Editing a nanobody against a Croceicoccus PilZ domain

A tryptophan stands on one strand of the site studied here, amid small residues and a few charged ones. The target is a PilZ domain-containing protein from Croceicoccus, and the binder is a 120-residue nanobody. All structures and outcomes are computational predictions, not assay results.

Target sequence: MHALLQRKRPSAQARPRRYATAVGLTIPANLRPSGGRGFSTVVHDFSIGGFSGTAAEPLREGTLCWLYVPGIEPLACEVIWWRDNAVGCAFHDLLDFGTYETIVAGCRIPARL

Starting binder: QVQLQESGGGLVQAGGSLRLSCAASGSITRGDLMGWYRQAPGKQRELLASIIGDDFINYADSVKDRFTISRDNAKNTVYLQINSLKPEDTAVYYCNSVKFRGFRGPDSYWGQGTQVTVSS

Backbone model:
């Protein structure tokens, strides 16, 4: 219980850059800035340390957000950059690999051919 | 490197239609975010429509009933169909491509733009 209530915010410079990234996968999700209204996002380049995705409205660097992926508890994150309809966010806590694999596997849609 | 070239603009009467094309050269993939923007004189550039792959499409509320984004992967080209044009749609229309790189920051590329002028 107590470990689930504690969050650490890793710095962008401390985030591992060798974590697995889901290449060629597109994850529909909702991103909600803290104190603001959520919006639909399409997440790309998803890793245990963070992600990038679509964001039509500007988001200020350092904005705290929640990422909502269907079937997963909300994921706390922080905006690292916003540029040209896209946003990059880092997770407050690195995702455990089981959560990462669940998200990646659950968001794939089999091709008909 | 990615180069984008818009075409299909021109002078059109109000109520008319145009199909804008954005031909891409270089490494564009289905996972890249492709977008159409416009900028009228004295205004900020505004996002009109965007697409990732074939299925993930977004429209600005101001145009969602009149504009349609699509792509032809064989031709490496993205289209914007713009219907029921009004004088206030007069602007330079730009194509944009964003390559995602996780939370490191994107690579973003812009075309030179194509002028659309709508006469009353």

Numbering runs sequentially along each chain and follows no antibody scheme. Initially, the binder's CDR3 lies along the target's strands, including the one bearing Trp81, while CDR1, CDR2 and the framework meet neighbouring surfaces. Each mutant is made from the best design so far, the incumbent, and compared with it.

1. F56H + V98I is expected to leave the complex about as strong as before. In CDR2, Phe56 rests on the target's Thr26, Pro28 and Val42; the smaller, more polar histidine loses Pro28. In CDR3, Ile98 packs against the target's Asp84, which valine only grazed, and framework Tyr37 gains hydrogen bonds to the target's Asn85. Gains and losses may cancel, and neither edit is kept.

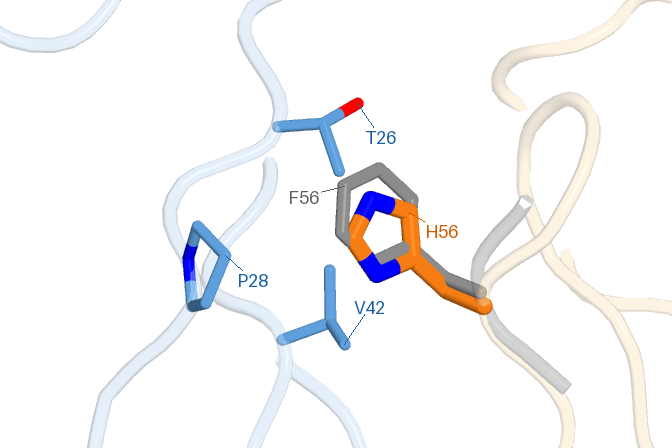
F56H beside the target's Thr26, Pro28 and Val42, with the old side chain gray, the new one orange and target residues blue. Throughout, dashed lines are the polar contacts of just the one model drawn; some don't hold up in repeat predictions, and the text doesn't count them.

2. Were the binder to take on F56Y, the predicted result would be essentially no change in binding. Tyrosine covers the same Thr26, Pro28 and Val42 of the target. The ring apparently does the work, with the hydroxyl adding little, and the incumbent stands.

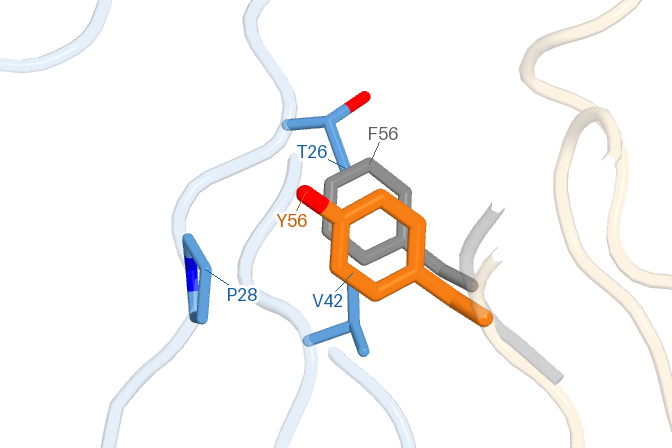
F56Y with the target's Thr26, Pro28 and Val42.

3. L33Q + R101Y renders the binder far less potent in the prediction, with no reliable placement on the target. CDR1's Leu33 ordinarily packs against the target's Thr54 and Asn85, whereas CDR3's Arg101 merely brushes Asp45 and Ser52. A polar amide may replace leucine poorly, but the discarded pair does not separate that from the tyrosine's effect.

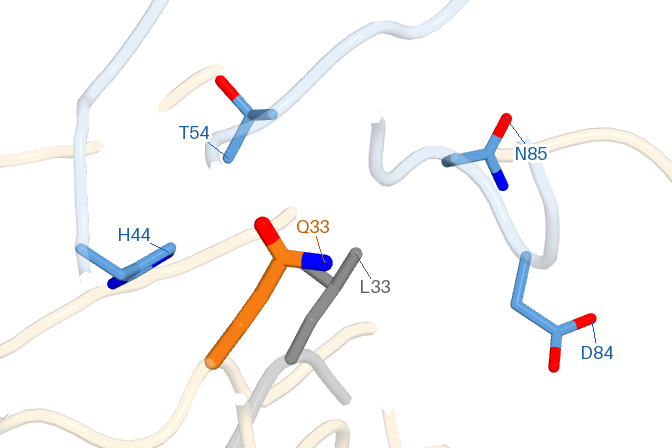
L33Q near the target's His44, Thr54, Asp84 and Asn85.

4. With I52Q + F56Q, the binder is expected to bind much less tightly, and its position becomes uncertain. Both original CDR2 side chains lie on the target's Val42. Turning both into glutamine plausibly strips this nonpolar patch of its hydrophobic cover, so the incumbent remains.

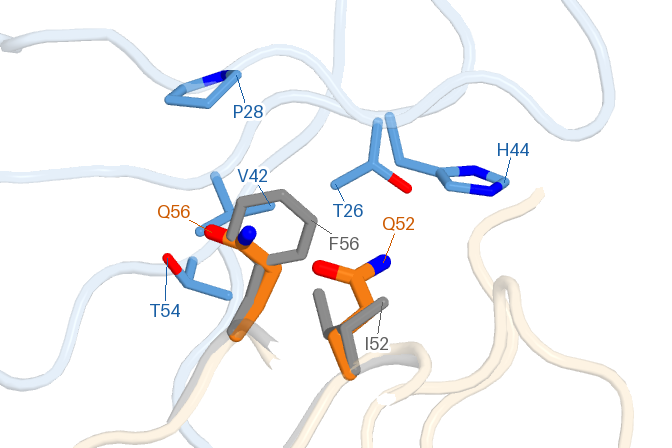
I52Q + F56Q laid onto the earlier pose, near the target's Thr26, Pro28 and Val42.

5. If R104K is introduced, the predicted verdict for binding is no real change. CDR3's Arg104 only skims the target's Trp81, and lysine keeps the charge without any persistent contact. The binder's Gly102 gains a backbone hydrogen bond to Trp81. The guanidinium group seems dispensable, though the edit is not retained.

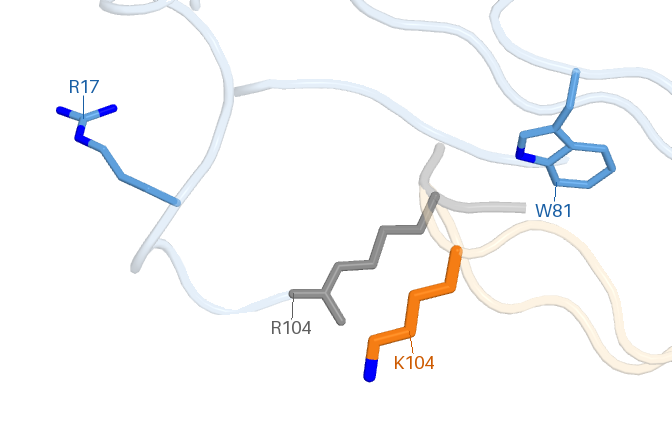
R104K with the target's Arg17 and Trp81.

6. Per the model, binding after F100D + F103S + R104T moves sharply downward from the incumbent, and no dependable pose survives. In CDR3, Phe100 had covered the target's His44, Ser52, Gly53 and Ala86, and Phe103 its Gly49, Gly50, Gly88 and Cys89. Such small residues let rings lie close to the backbone, in space that aspartate and serine cannot fill. Losing the rings is the likeliest cause, although position 104 changes too, and the set is rejected.

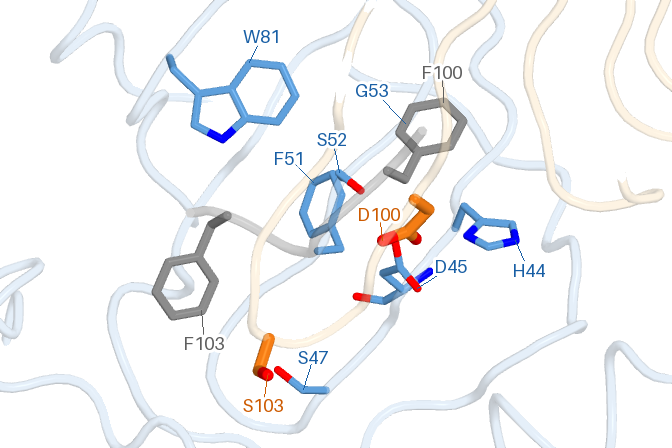
F100D and F103S laid onto the earlier pose, near the target's His44, Ser52, Gly53 and Trp81.

7. N96R is expected to weaken the complex greatly, leaving no credible binding mode, and is dropped. Asn96, at the base of CDR3, scarcely touches the target's Asp84, so lost contacts do not explain this. Arginine might seem a natural partner for aspartate, but perhaps so long a charged side chain cannot fit there.

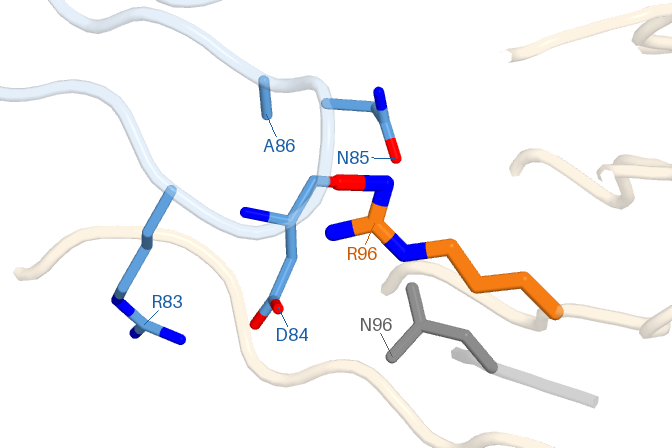
N96R near the target's Arg83, Asp84, Asn85 and Ala86.

8. Were the binder to take on N96R + G105A, the modelled result would be a severe loss of binding, again without a trustworthy pose. CDR3's Gly105 only brushes the target's Trp81. Since N96R alone does comparable damage, the alanine's own effect is unknown; it offers no rescue, and both are set aside.

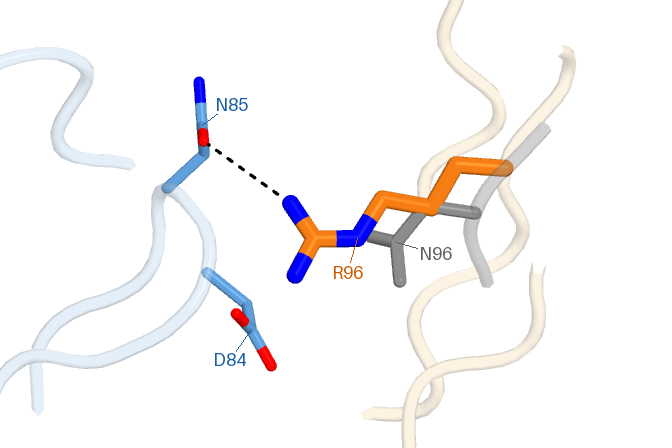
N96R with the target's Asp84 and Asn85.

9. L33S + I52N + G102M renders the binder much less potent by prediction, with no settled position. Small polar groups replace the hydrophobes that meet the target's Thr54, Asn85 and Val42. Meanwhile a long side chain appears on CDR3's Gly102, whose backbone hydrogen-bonds to the target's Asp45. Any of these could be responsible, and none is kept.

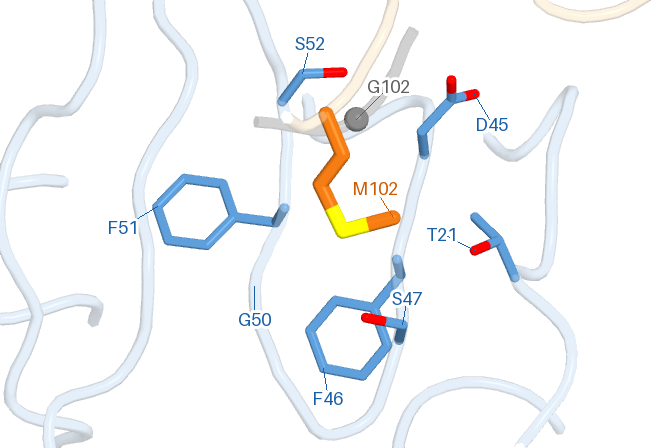
G102M near the target's Asp45, Gly50, Phe51 and Ser52.

10. With G102V, the binder is expected to bind far more tightly, and this mutant becomes the incumbent. Valine packs on the target's Asp45, Gly50 and Phe51, and its backbone bonds to Trp81 instead of Asp45. The binder's Arg101 and Arg104 gain backbone hydrogen bonds to the target's Ser52 and Trp81, respectively. Its Phe103 gives up Gly88, Cys89 and its own Trp81 bond but reaches Ile80. A compact branched residue apparently both adds packing and reseats this loop.

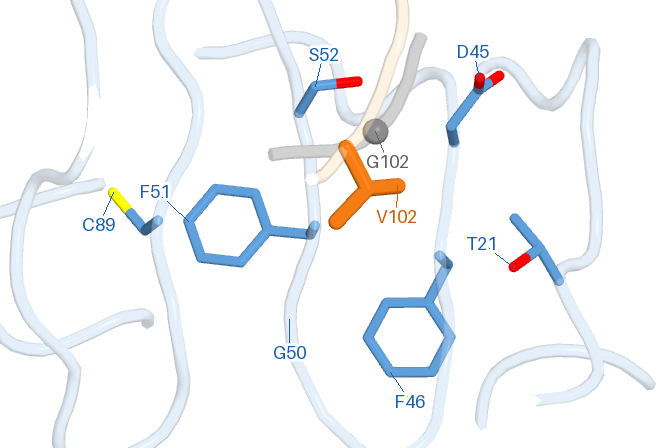
G102V with the target's Asp45, Gly50, Phe51 and Ser52.

11. If L33N + R101Q + P106Y is introduced, the predicted verdict is marked impairment, and the binder cannot be placed reliably. Leu33 again turns polar, Arg101 changes where the backbone now bonds to the target's Ser52, and a bulky ring replaces CDR3's Pro106 against the target's Trp81 and Arg83. Lost packing and crowding are both plausible, and the incumbent holds.

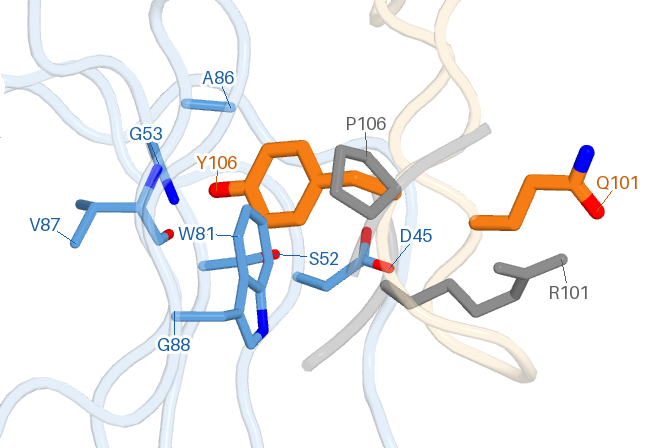
R101Q and P106Y laid onto the earlier pose, near the target's Asp45, Ser52 and Trp81.

12. Per the model, binding after P106A falls far below the incumbent's, so the edit is not adopted. Alanine still touches the target's Trp81 and, having the amide hydrogen that proline lacks, can form a backbone bond to Arg83, on which the binder's Ser108 now packs. However, the backbone bonds from Arg101 and Arg104 disappear, as does Phe103's contact with the target's Arg15. With these neighbours, proline may be what holds the loop in register.

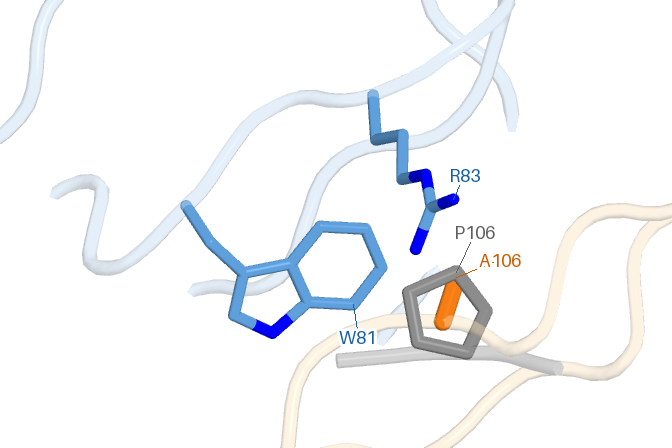
P106A with the target's Trp81 and Arg83.

13. S50I + I52M + F103L is expected to weaken the complex substantially, leaving its geometry undetermined. In CDR2, isoleucine cannot reproduce Ser50's hydrogen bond to the target's Asn85, and flexible methionine replaces Ile52 on Val42 and His44. Leucine lacks the flat face that Phe103 presents to the target's Gly49, Gly50 and Ile80. Hydrophobicity alone seems insufficient, and all three edits are discarded.

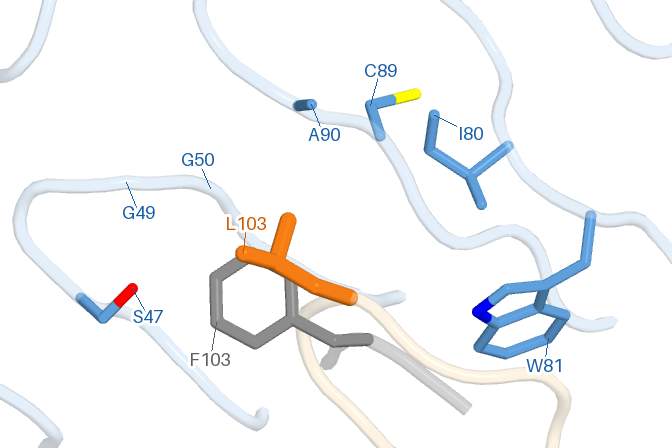
F103L near the target's Gly49, Gly50, Ile80 and Trp81.

14. Were the binder to take on L33P + R104F + P106K, the computed result would be a large loss of binding, with no convincing pose. Proline may distort CDR1, and Lys106 would bring positive charge beside the target's Arg83. Phe104 removes a charge that lies unfavourably near the target's Arg17, but any benefit is hidden. The incumbent is unchanged.

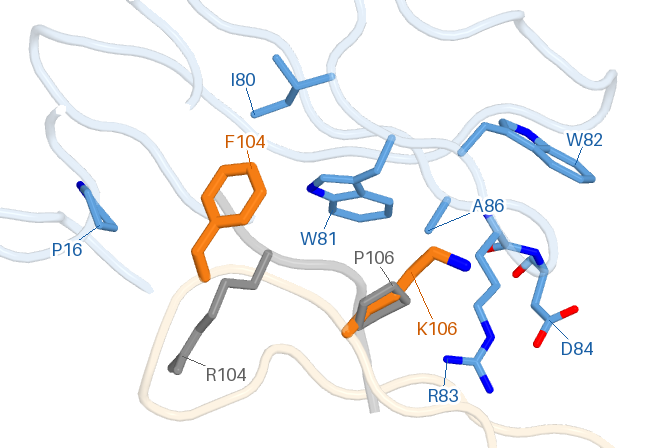
R104F and P106K laid onto the earlier pose, near the target's Ile80, Trp81 and Arg83.

15. D54G + F56L + P106F renders the binder far less potent in the model, which finds no firm placement. CDR2's Asp54 has no lasting target contact, though glycine could loosen its loop. Leucine removes the ring over the target's Thr26, Pro28 and Val42, and phenylalanine may crowd Trp81 and Arg83. The set is abandoned with its cause unresolved.

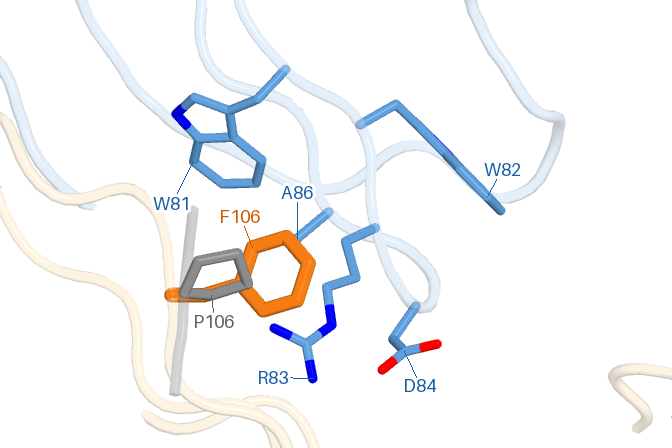
P106F laid onto the earlier pose, near the target's Trp81, Arg83 and Asp84.

16. With F56Y + G105S + P106A, the binder is expected to bind more tightly, and all three edits enter the incumbent. Tyr56 keeps the target's Thr26 and Val42 but loses Pro28. Ser105 packs on the target's Trp81, which glycine barely reached, and Ala106 again bonds to Arg83, this time with the backbone bonds of Arg101 and Arg104 intact. Alone, F56Y was neutral and P106A strongly unfavourable. Serine may therefore steady the loop once proline is gone, but it is never tested singly.

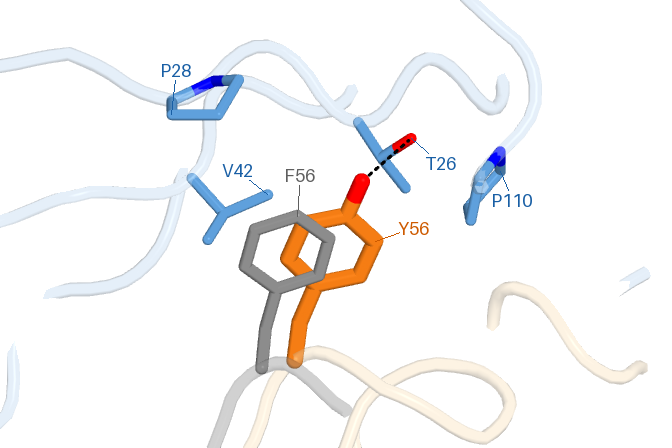
F56Y with the target's Thr26, Pro28, Val42 and Pro110.

17. If N96K is introduced, the predicted verdict is serious impairment, with no believable pose, and the edit is rejected. Lysine thus behaves as arginine did, despite the target's nearby Asp84. Asparagine's faint contact explains little; length or positive charge may be poorly accommodated at the base of CDR3.

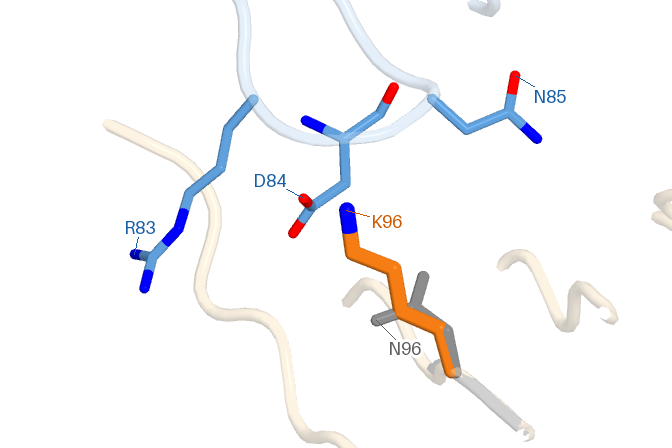
N96K laid onto the earlier pose, near the target's Arg83, Asp84 and Asn85.

18. Per the model, binding after N58W moves neither appreciably up nor down. CDR2's Asn58 has no stable contact, whereas tryptophan reaches the target's Ala56. This presumably peripheral contact brings no evident benefit, and the incumbent keeps asparagine.

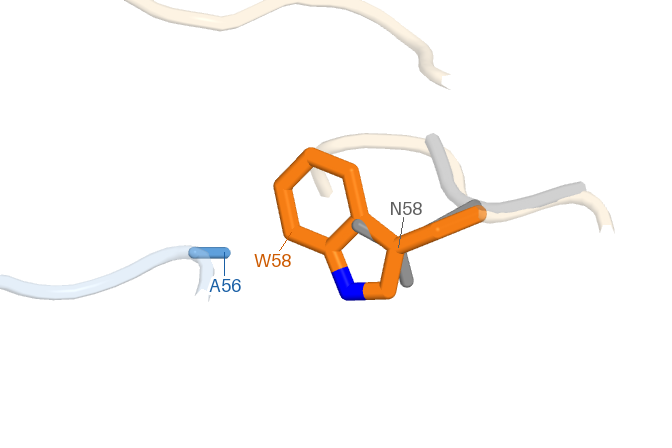
N58W with the target's Ala56.

19. G31L + V102G is expected to strengthen the complex, and both edits are carried forward. In CDR1, Leu31 retains glycine's backbone bond to the target's His44 and adds packing on Gly24. Restored Gly102 surrenders valine's packing and Trp81 bond but bonds to Asp45 again. The binder's Tyr56 regains the target's Pro28, Phe100 reaches Trp81 and Phe103 reaches Ser47, while Arg101 loses its Ser52 bond and Ser105 its Trp81 packing. Neither edit can be credited separately, but valine appears unnecessary in this setting.

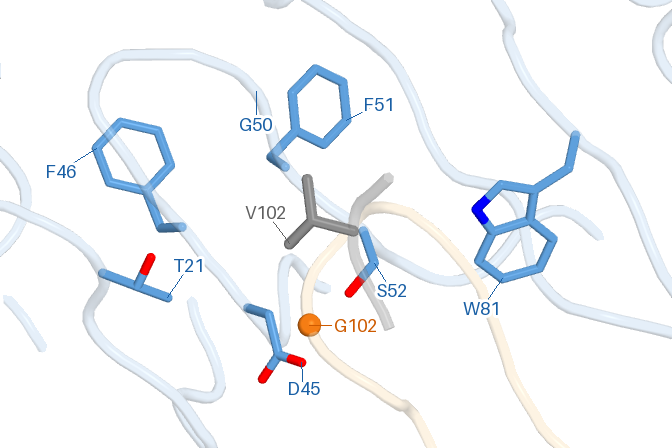
V102G with the target's Asp45, Gly50, Phe51 and Trp81.

This last mutant is the best overall. It differs from the start by G31L + F56Y + G105S + P106A and is predicted to bind far better, with a confidently modelled interface.

Final binder: QVQLQESGGGLVQAGGSLRLSCAASGSITRLDLMGWYRQAPGKQRELLASIIGDDYINYADSVKDRFTISRDNAKNTVYLQINSLKPEDTAVYYCNSVKFRGFRSADSYWGQGTQVTVSS

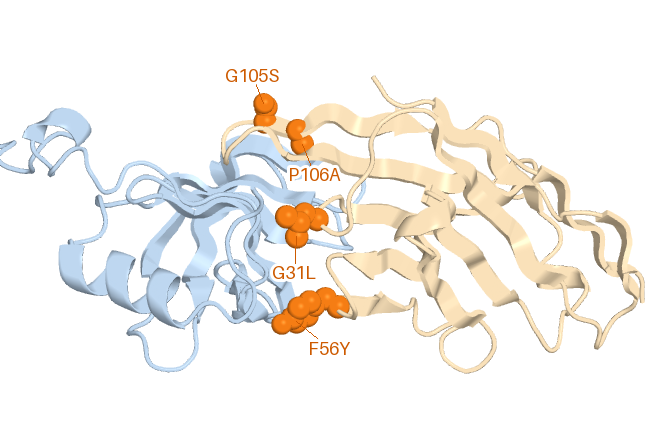
The whole final complex, with the target pale blue, the binder pale orange and side chains that differ from the start as orange spheres.

For this target, the predictions favor a CDR3 that lays phenylalanines at 100 and 103 over the small residues from the target's Gly49 to Gly53, and offers backbone hydrogen bonds to its Asp45, Trp81 and Arg83. Binder position 102 suits glycine or valine, depending on context, and 106 suits proline, or alanine when accompanied by Ser105 and Tyr56. Outside CDR3, they favor leucines at 31 and 33, isoleucine at 52 and an aromatic ring at 56, covering the target's Gly24, Thr54, Val42 and Pro28, respectively. The binder's Tyr37, Ser50 and Ser108 supply hydrogen bonds around the target's Asp84 and Asn85, supported by packing from framework Leu47 and Trp110.

The clearest things to avoid are arginine or lysine at binder position 96 and an unaccompanied alanine at 106. Small or strongly polar replacements at 33, 52, 100 and 103, and large residues at 106, are also disfavored, although that evidence comes only from combined edits.